Q: The target is the Fe-S cluster assembly protein HesB.

Target sequence: MKDEVLDLELIVTPAALSCFKREWGFSEGEVIRIFVRYVSGGEVPFAFGITRDTPHDAAVTTVAEHLTFYMESKDVWFLEGKSLKLDCKGEELIFDFA

Starting minibinder sequence: NDDGVLYGFLRLNDKGQRPATVYTRAQAEANGVTITDPDDVDPEEAAEGRRRWRATMRRYEEAPAAQ

Folding the sequences together gives this model.
């Protein structure tokens, strides 16, 4: 059996929602894509990108307090089969892989 | 169109948490970070980066006993 498909979850805490709205200016009703980019100059050679977009090829989706968050299938490898919880502490986004 | 695009630059810590500093593209570039669009990434570099990331994620998953 090679069933490696898990019910991956994208969880956005109330604190993170507040950061998205208050600190980064996202409005209710918007759809937000979380994606991966390659970077140089950082501790990790990747960054998450966060942008407004129309859903297509969404492999993971969650709705939290009228904001929709999703990742495309091409970016889900970054989760390594784990669920992702987004939190915020101060003005820092926290990526918690479970 | 970079308007409204934010980038979270991950840091690693001993607790397995991944705090991220959030920048616009302009802020990232001002701090010496280069962001590469997917179409411009060398496939071999991308594959190597993914392998290193997988090793990093596996390390935190499998080594809680080193408390």
């Amino acid at each position: 059996m090679k069933d490696e498909v898990l019910d991956l979850e994208l969880i956005v805490t109330p604190a993170a929602l507040s950061c998205f709205k208050r600190e980064w200016g996202f409005s209710e009703g918007e759809v937000i894509r979380i994606f991966v980019r390659y970077v140089s100059g950082g501790e990790v050679p990747f960054a998450f990108g966060i942008t407004r977009d129309t859903p297509h090829d969404a492999a993971v989706t969650t709705v939290a307090e009228h904001l929709t968050f999703y990742m495309e299938s091409k970016d889900v490898w970054f989760l390594e089969g784990k669920s992702l919880k987004l939190d915020c502490k101060g003005e820092e986004l926290i990526f918690d892989f479970a | 169109n970079d308007d409204g695009v934010l980038y979270g630059f991950l840091r690693l810590n001993d607790k397995g948490q991944r705090p991220a500093t959030v920048y616009t593209r302009a802020q990232a570039e001002a701090n010496g970070v280069t962001i590469t669009d997917p179409d411009d990434v060398d496939p071999e570099e991308a594959a190597e980066g993914r392998r290193r990331w997988r090793a990093t994620m596996r390390r935190y998953e499998e080594a809680p006993a080193a408390q």

All structures and changes in binding discussed here are computed predictions, unconfirmed by measurement.

What does R18L/V33L do to the binder?

A: It is predicted to strengthen binding and becomes the parent for the next mutant. Both positions lie in loops. L18 keeps arginine's backbone hydrogen bond to target F95 and its contacts with F95 and F97, while L33 adds target G41 to its contact with V39. Leucine plausibly suits the aromatic patch, but either substitution could be responsible.

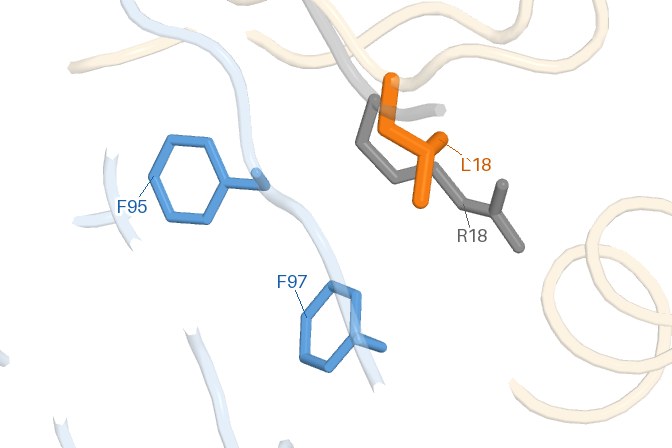
R18L beside target F95 and F97, with the old side chain gray, the new one orange and target residues blue. Throughout, dashed lines are the polar contacts of just the one model drawn; a bond that most other predictions lack is treated as absent in the text.

Q: What about T36I, in the third strand?

A: The mutant ranks about the same, so the parent stays. Isoleucine retains the backbone hydrogen bond to target Y38 and also rests against that residue, without evident benefit.

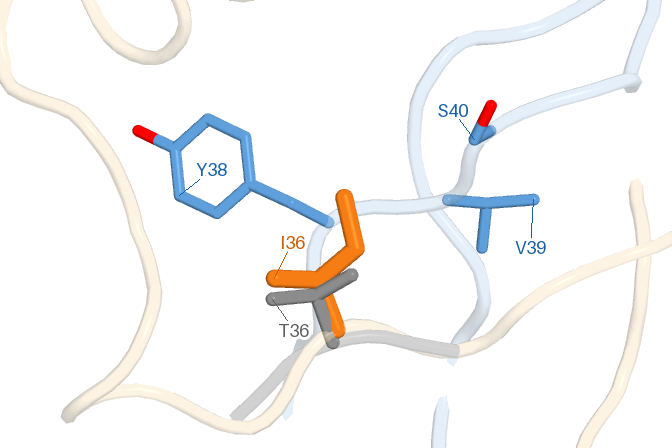
T36I with target Y38, V39 and S40.

Q: How does R11Y/V22I fare?

A: Predicted binding is essentially unchanged, and neither substitution is kept. Loop residue 11 trades a salt bridge with target E92 for a hydrogen bond, which may partly compensate. In the second strand, I22 meets target W24 and L93 just as valine does.

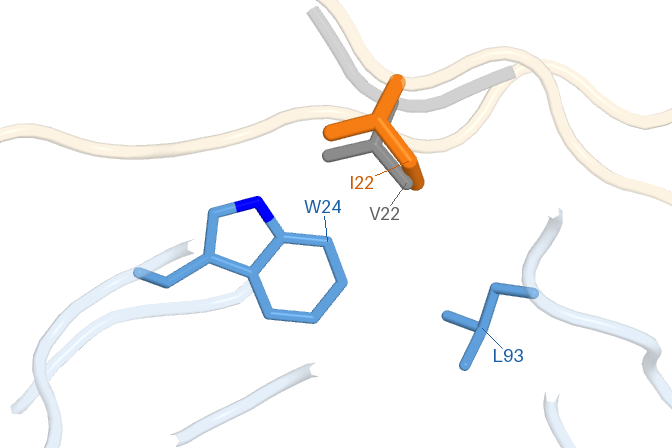
V22I with target W24 and L93.

Q: And G8A/V22I?

A: This pair ranks level with the parent and is set aside. In the first strand, A8 preserves the backbone hydrogen bond to target F48 and gains contact with F95. I22 keeps the same partners, while binder L10 loses touch with target V44.

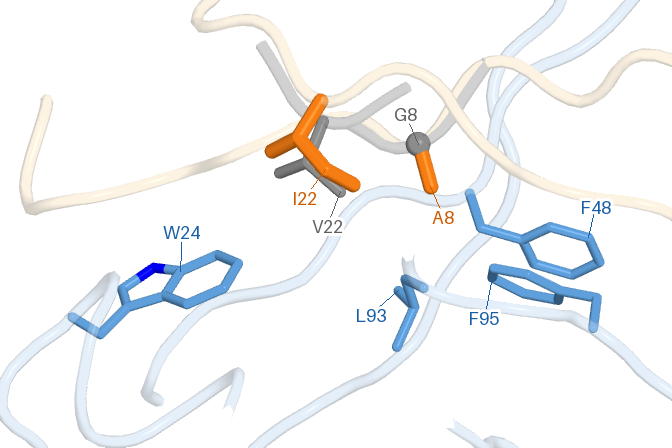
G8A/V22I with target W24, F48, L93 and F95.

Q: What happens with R50K, in the second helix?

A: The modelled interface is neither better nor worse, so arginine stays. Lysine still lies against target W77 and also meets F46. Either long, positively charged side chain seems acceptable beside these rings.

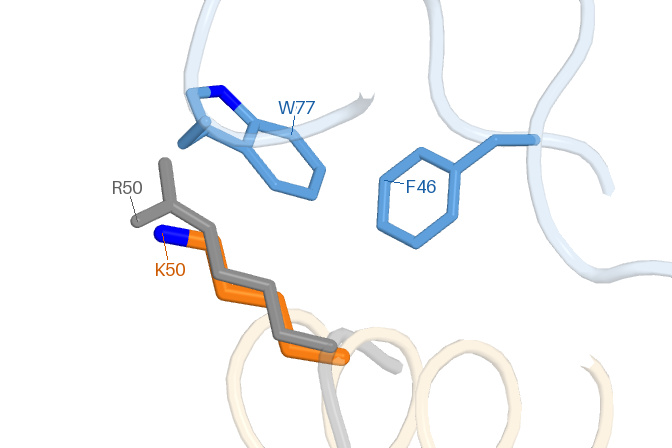
R50K with target F46 and W77.

Q: What is the effect of Q17Y/P19I?

A: The ranking hardly moves, and the parent is retained. Both loop positions are peripheral: residue 17 goes from grazing target K89 to grazing I94, and residue 19 only skims target E92, L93 and I94 before and after. The larger side chains apparently find little to grip.

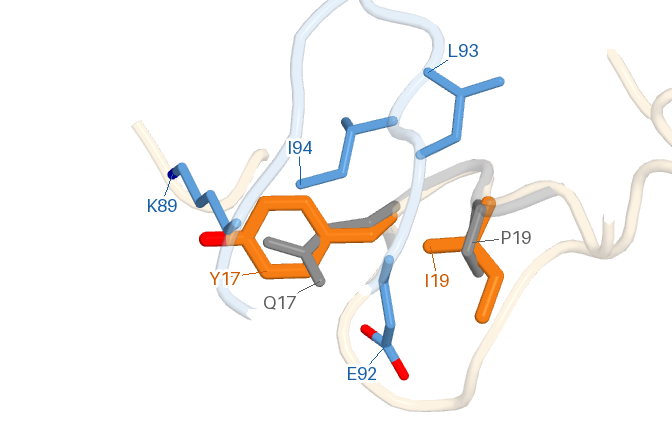
Q17Y/P19I with target K89, E92, L93 and I94.

Q: How about R11I/G32P, both in loops?

A: It is predicted to weaken binding greatly and is dropped. Isoleucine forfeits the salt bridge to target E92 and merely brushes V44, while proline loses glycine's faint contact with target S40 and G41. Binder Y7 and L10 also lose target G49 and V44, respectively. The missing charge pair could matter, as could proline's restriction of the backbone.

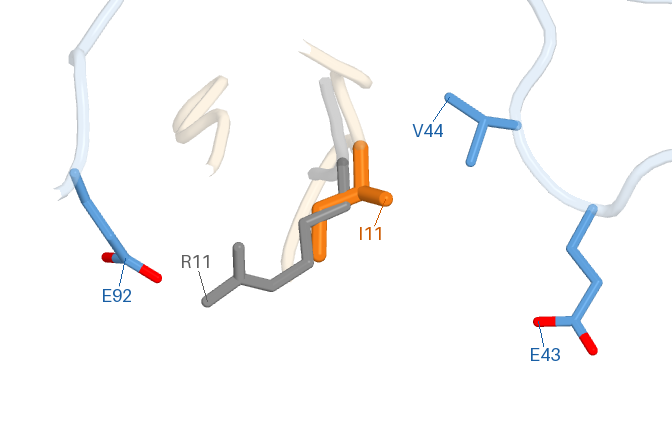
R11I with target E43, V44 and E92.

Q: Where does T36Q/M57L rank?

A: About even with the parent, which stays. Q36 keeps the strand's backbone bond to target Y38 and adds packing there, much as isoleucine does. In the second helix, L57 holds on to target F97 and exchanges K82 for E80.

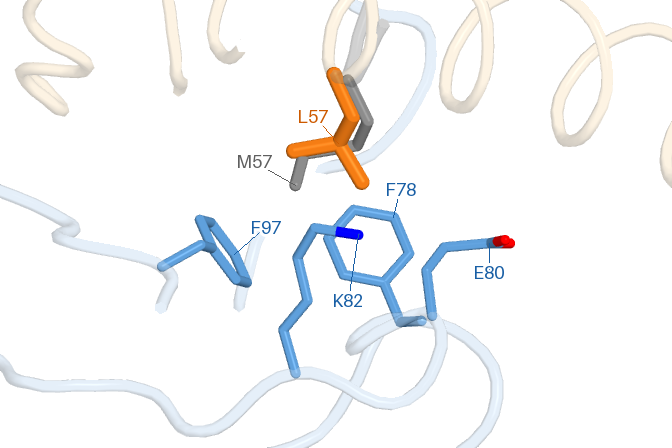
M57L with target F78, E80, K82 and F97.

Q: What follows from Y7H/M57V?

A: The modelled interface deteriorates sharply, so neither is kept. In the first strand, Y7 lies against target F35 and G49, whereas histidine makes only glancing contacts. V57 meets target E80 and K82 but loses F97, and binder Y60 loses its hold on target D96 and F97. Binder R25 also ends up near the like-charged target R37. Smaller side chains may leave both phenylalanines poorly covered, though the substitutions' effects cannot be separated.

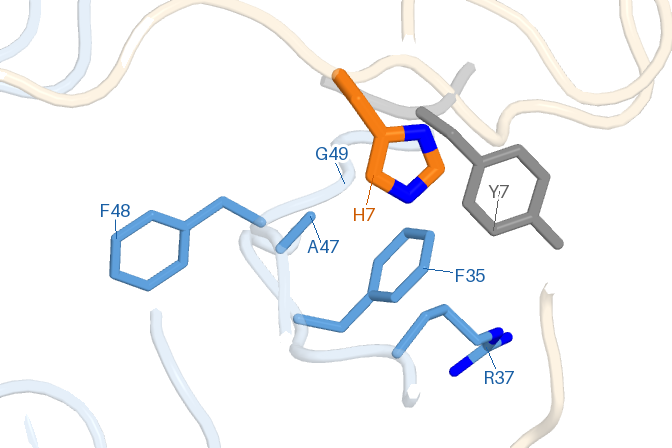
Y7H with target F35, R37, A47, F48 and G49.

Q: And T56F/P64K, in the second helix?

A: This mutant ranks better and becomes the parent. Neither old residue has a lasting contact with the target. Now F56 leans on target V44 and K64 forms a salt bridge with target D96. Binder R59 also pairs with target E43, although binder L10 and M57 lose target V44 and K82, respectively. Added nonpolar contact, complementary charges and removing a proline from a helix could all contribute.

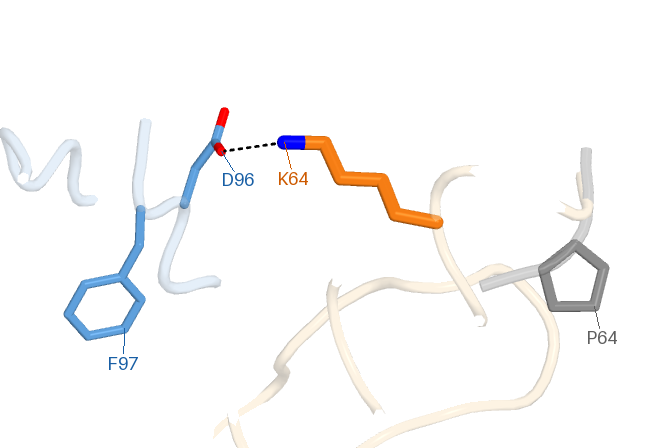
P64K with target D96 and F97, the old binder overlaid on the new pose.

Q: What does L18G do?

A: It is predicted to weaken binding, so leucine stays. The loop's backbone bond to target F95 survives, but the packing against F95 and F97 disappears. This suggests that the side chain matters in its own right, though glycine may also loosen the loop.

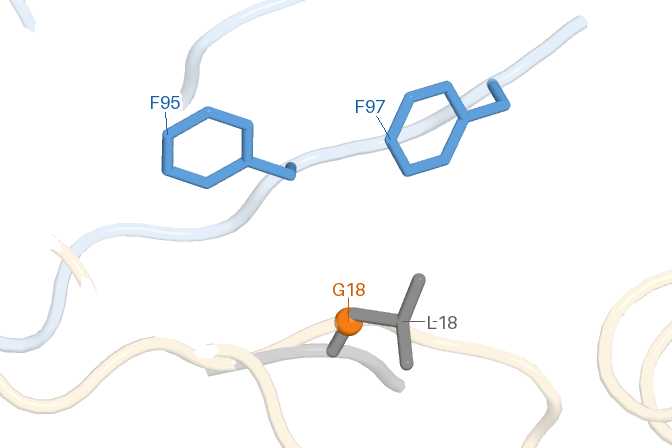
L18G with target F95 and F97.

Q: How does the loop substitution P38F compare?

A: It ranks about the same and is not adopted. Proline touches target R37 and Y38, and phenylalanine extends that to V36, F46 and W77. Binder E45 also replaces A46 against target Y38. The contacts do not explain why the wider footprint brings no gain.

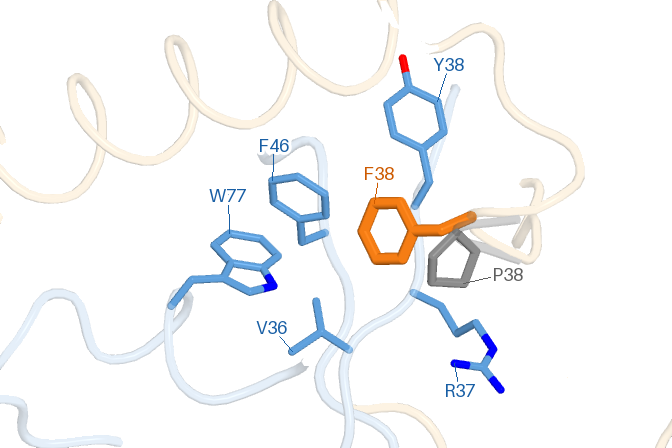
P38F with target V36, R37, Y38, F46 and W77.

Q: What about L10Y/L18D?

A: The mutant ranks far worse and is discarded. In the first strand, Y10 keeps contact with target F95, hydrogen bonds to its backbone and reaches F97. D18, however, loses both leucine's packing and its backbone bond, and the salt bridges from binder R11 and R59 to target E92 and E43 vanish. A carboxylate beside the aromatic patch is a likely cause, but tyrosine's bulk may share the blame.

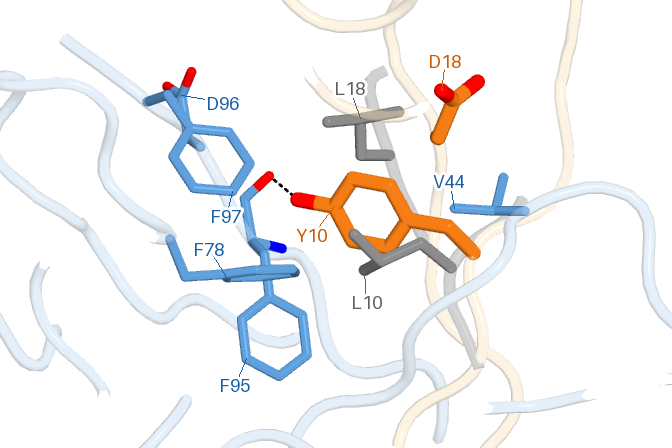
L10Y/L18D with target V44, F78, F95, D96 and F97.

Q: What comes of P19V/R52K?

A: The modelled interface deteriorates, and the parent stands. V19 gains a loop contact with target E92. In the second helix, K52 still touches target P45 but lacks arginine's hydrogen bonds to the backbone of G42 and E43. Binder R59 loses its salt bridge too, and binder W53 loses target F97. Arginine's branched head may suit that target loop better, although R52K is not seen alone.

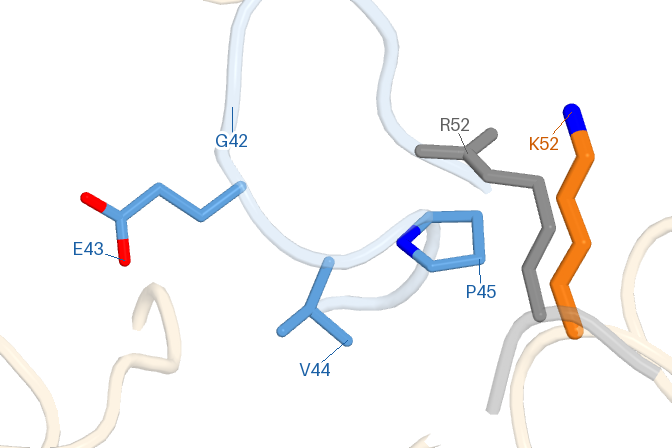
R52K with target G42, E43, V44 and P45.

Q: And L6Y/Y60F?

A: Predicted binding holds steady, and neither is carried forward. In the first strand, Y6 keeps leucine's contact with target W24 and its backbone bond to I50. In the second helix, F60 stays against target F97 but gives up the hydrogen bond to D96, suggesting that the hydroxyl is dispensable here.

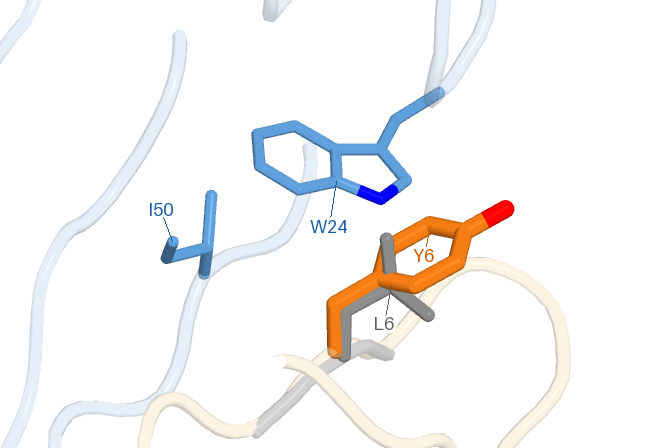
L6Y with target W24 and I50.

Q: How does V41I turn out?

A: It ranks alongside the parent, so valine remains. Both residues sit against target Y38 from this loop position, and the extra carbon finds no new partner.

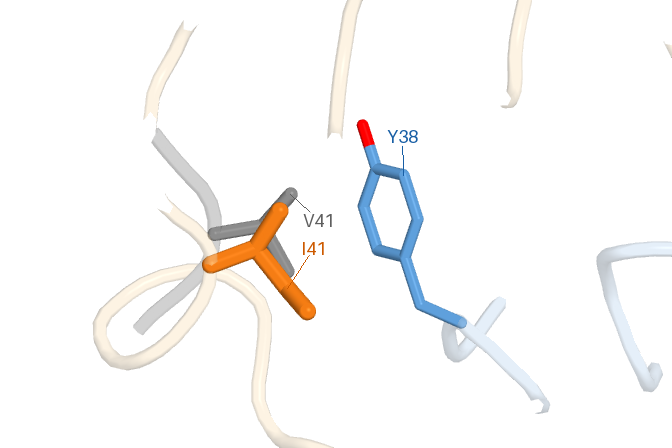
V41I with target Y38.

Q: What does G8A do by itself?

A: The modelled interface improves, and A8 joins the parent. The backbone bond to target F48 persists, the added methyl meets target F95, and binder V22 regains target L93. Alanine may fill a small hydrophobic gap. Yet G8A/V22I makes the same F95 contact without a gain, so the benefit seems to depend on residue 22 or on the T56F/P64K background.

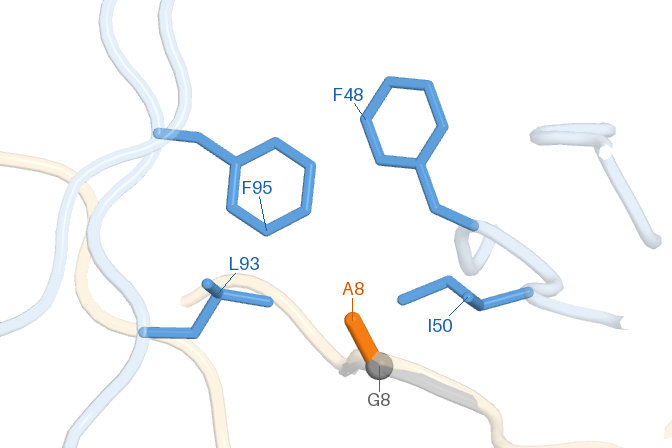
G8A with target F48, I50, L93 and F95.

Q: What about T36D?

A: It is predicted to strengthen binding and is kept. Aspartate makes the same backbone bond to target Y38 as threonine, and the changes occur elsewhere. Binder Y7 gains target R37, binder P38 gains target V36, and binder D37 trades its salt bridge with target R37 for packing. Extra negative charge near that arginine might help, since the mutants with uncharged isoleucine or glutamine show no gain, but the contacts do not settle the cause.

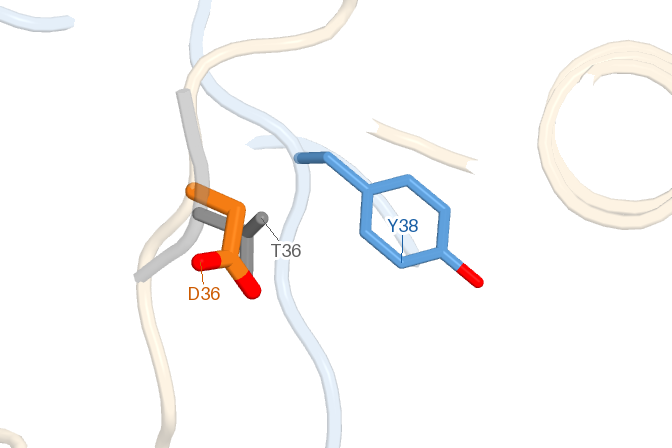
T36D with target Y38.

Q: How does D37R/R54V fare?

A: It ranks worse and is not kept. In its loop, binder D37 rests against target R37, which the new arginine scarcely reaches. In the second helix, valine loses most of R54's contact with target E80. Contacts from binder Y7, L33 and P38 also slip. Both substitutions remove a charge opposite to their target neighbor's, so either could be costly.

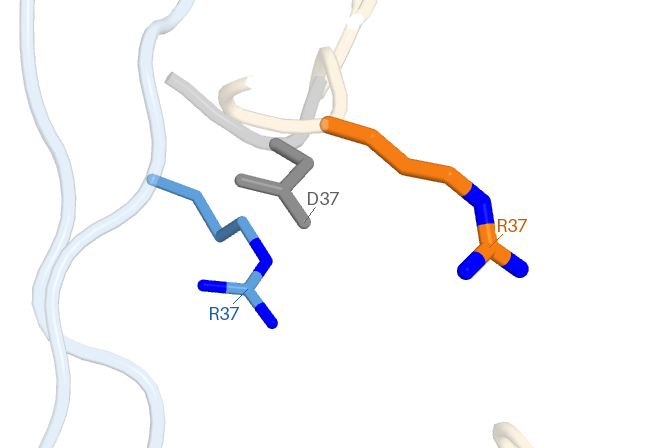
Binder D37R with target R37.

Q: Which design ranks best overall?

A: The one carrying G8A/R18L/V33L/T36D/T56F/P64K. It ranks far better than the start, and its interface is predicted with confidence.

Final sequence: NDDGVLYAFLRLNDKGQLPATVYTRAQAEANGLTIDDPDDVDPEEAAEGRRRWRAFMRRYEEAKAAQ

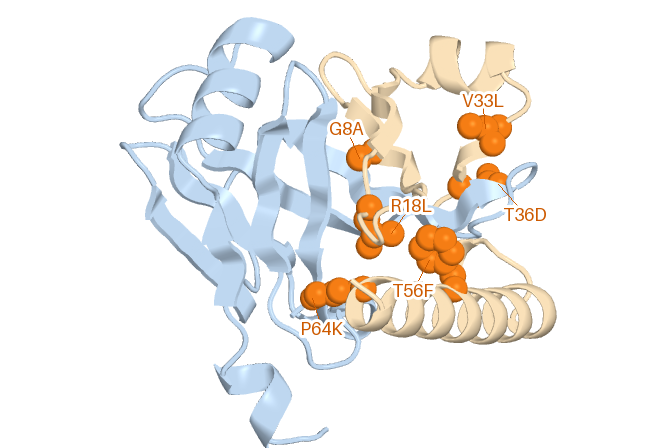
The final complex, with the target pale blue, the binder pale orange and side chains that differ from the start as orange spheres.

Q: What does this target want from a binder?

A: The predictions favor a framework of backbone hydrogen bonds, joining binder positions 6 and 8 to target I50 and F48, 18 and 20 to target F95 and L93, and 34 and 36 to target S40 and Y38.

Over that framework, they favor nonpolar cover for target F95 and F97: a small alanine at binder position 8, leucines at 10 and 18, and W53, M57 and Y60 from the helix. The best design also sets binder Y7 against target F35, L33 against V39 and F56 against V44, though the evidence for these comes from paired substitutions.

Among the binder's charged residues, the favored pattern has R11, R59 and K64 facing target E92, E43 and D96, R52 bonding to the backbone of target G42 and E43, and aspartates at 36 and 37.

The predictions argue against glycine at 18 and, less directly, against aspartate there, shrinking 7 and 57 together, or disrupting the polar partnerships as in R11I/G32P, P19V/R52K and D37R/R54V. Extra bulk at 36, 38 or 41 brings no predicted gain, even where it touches more of the target.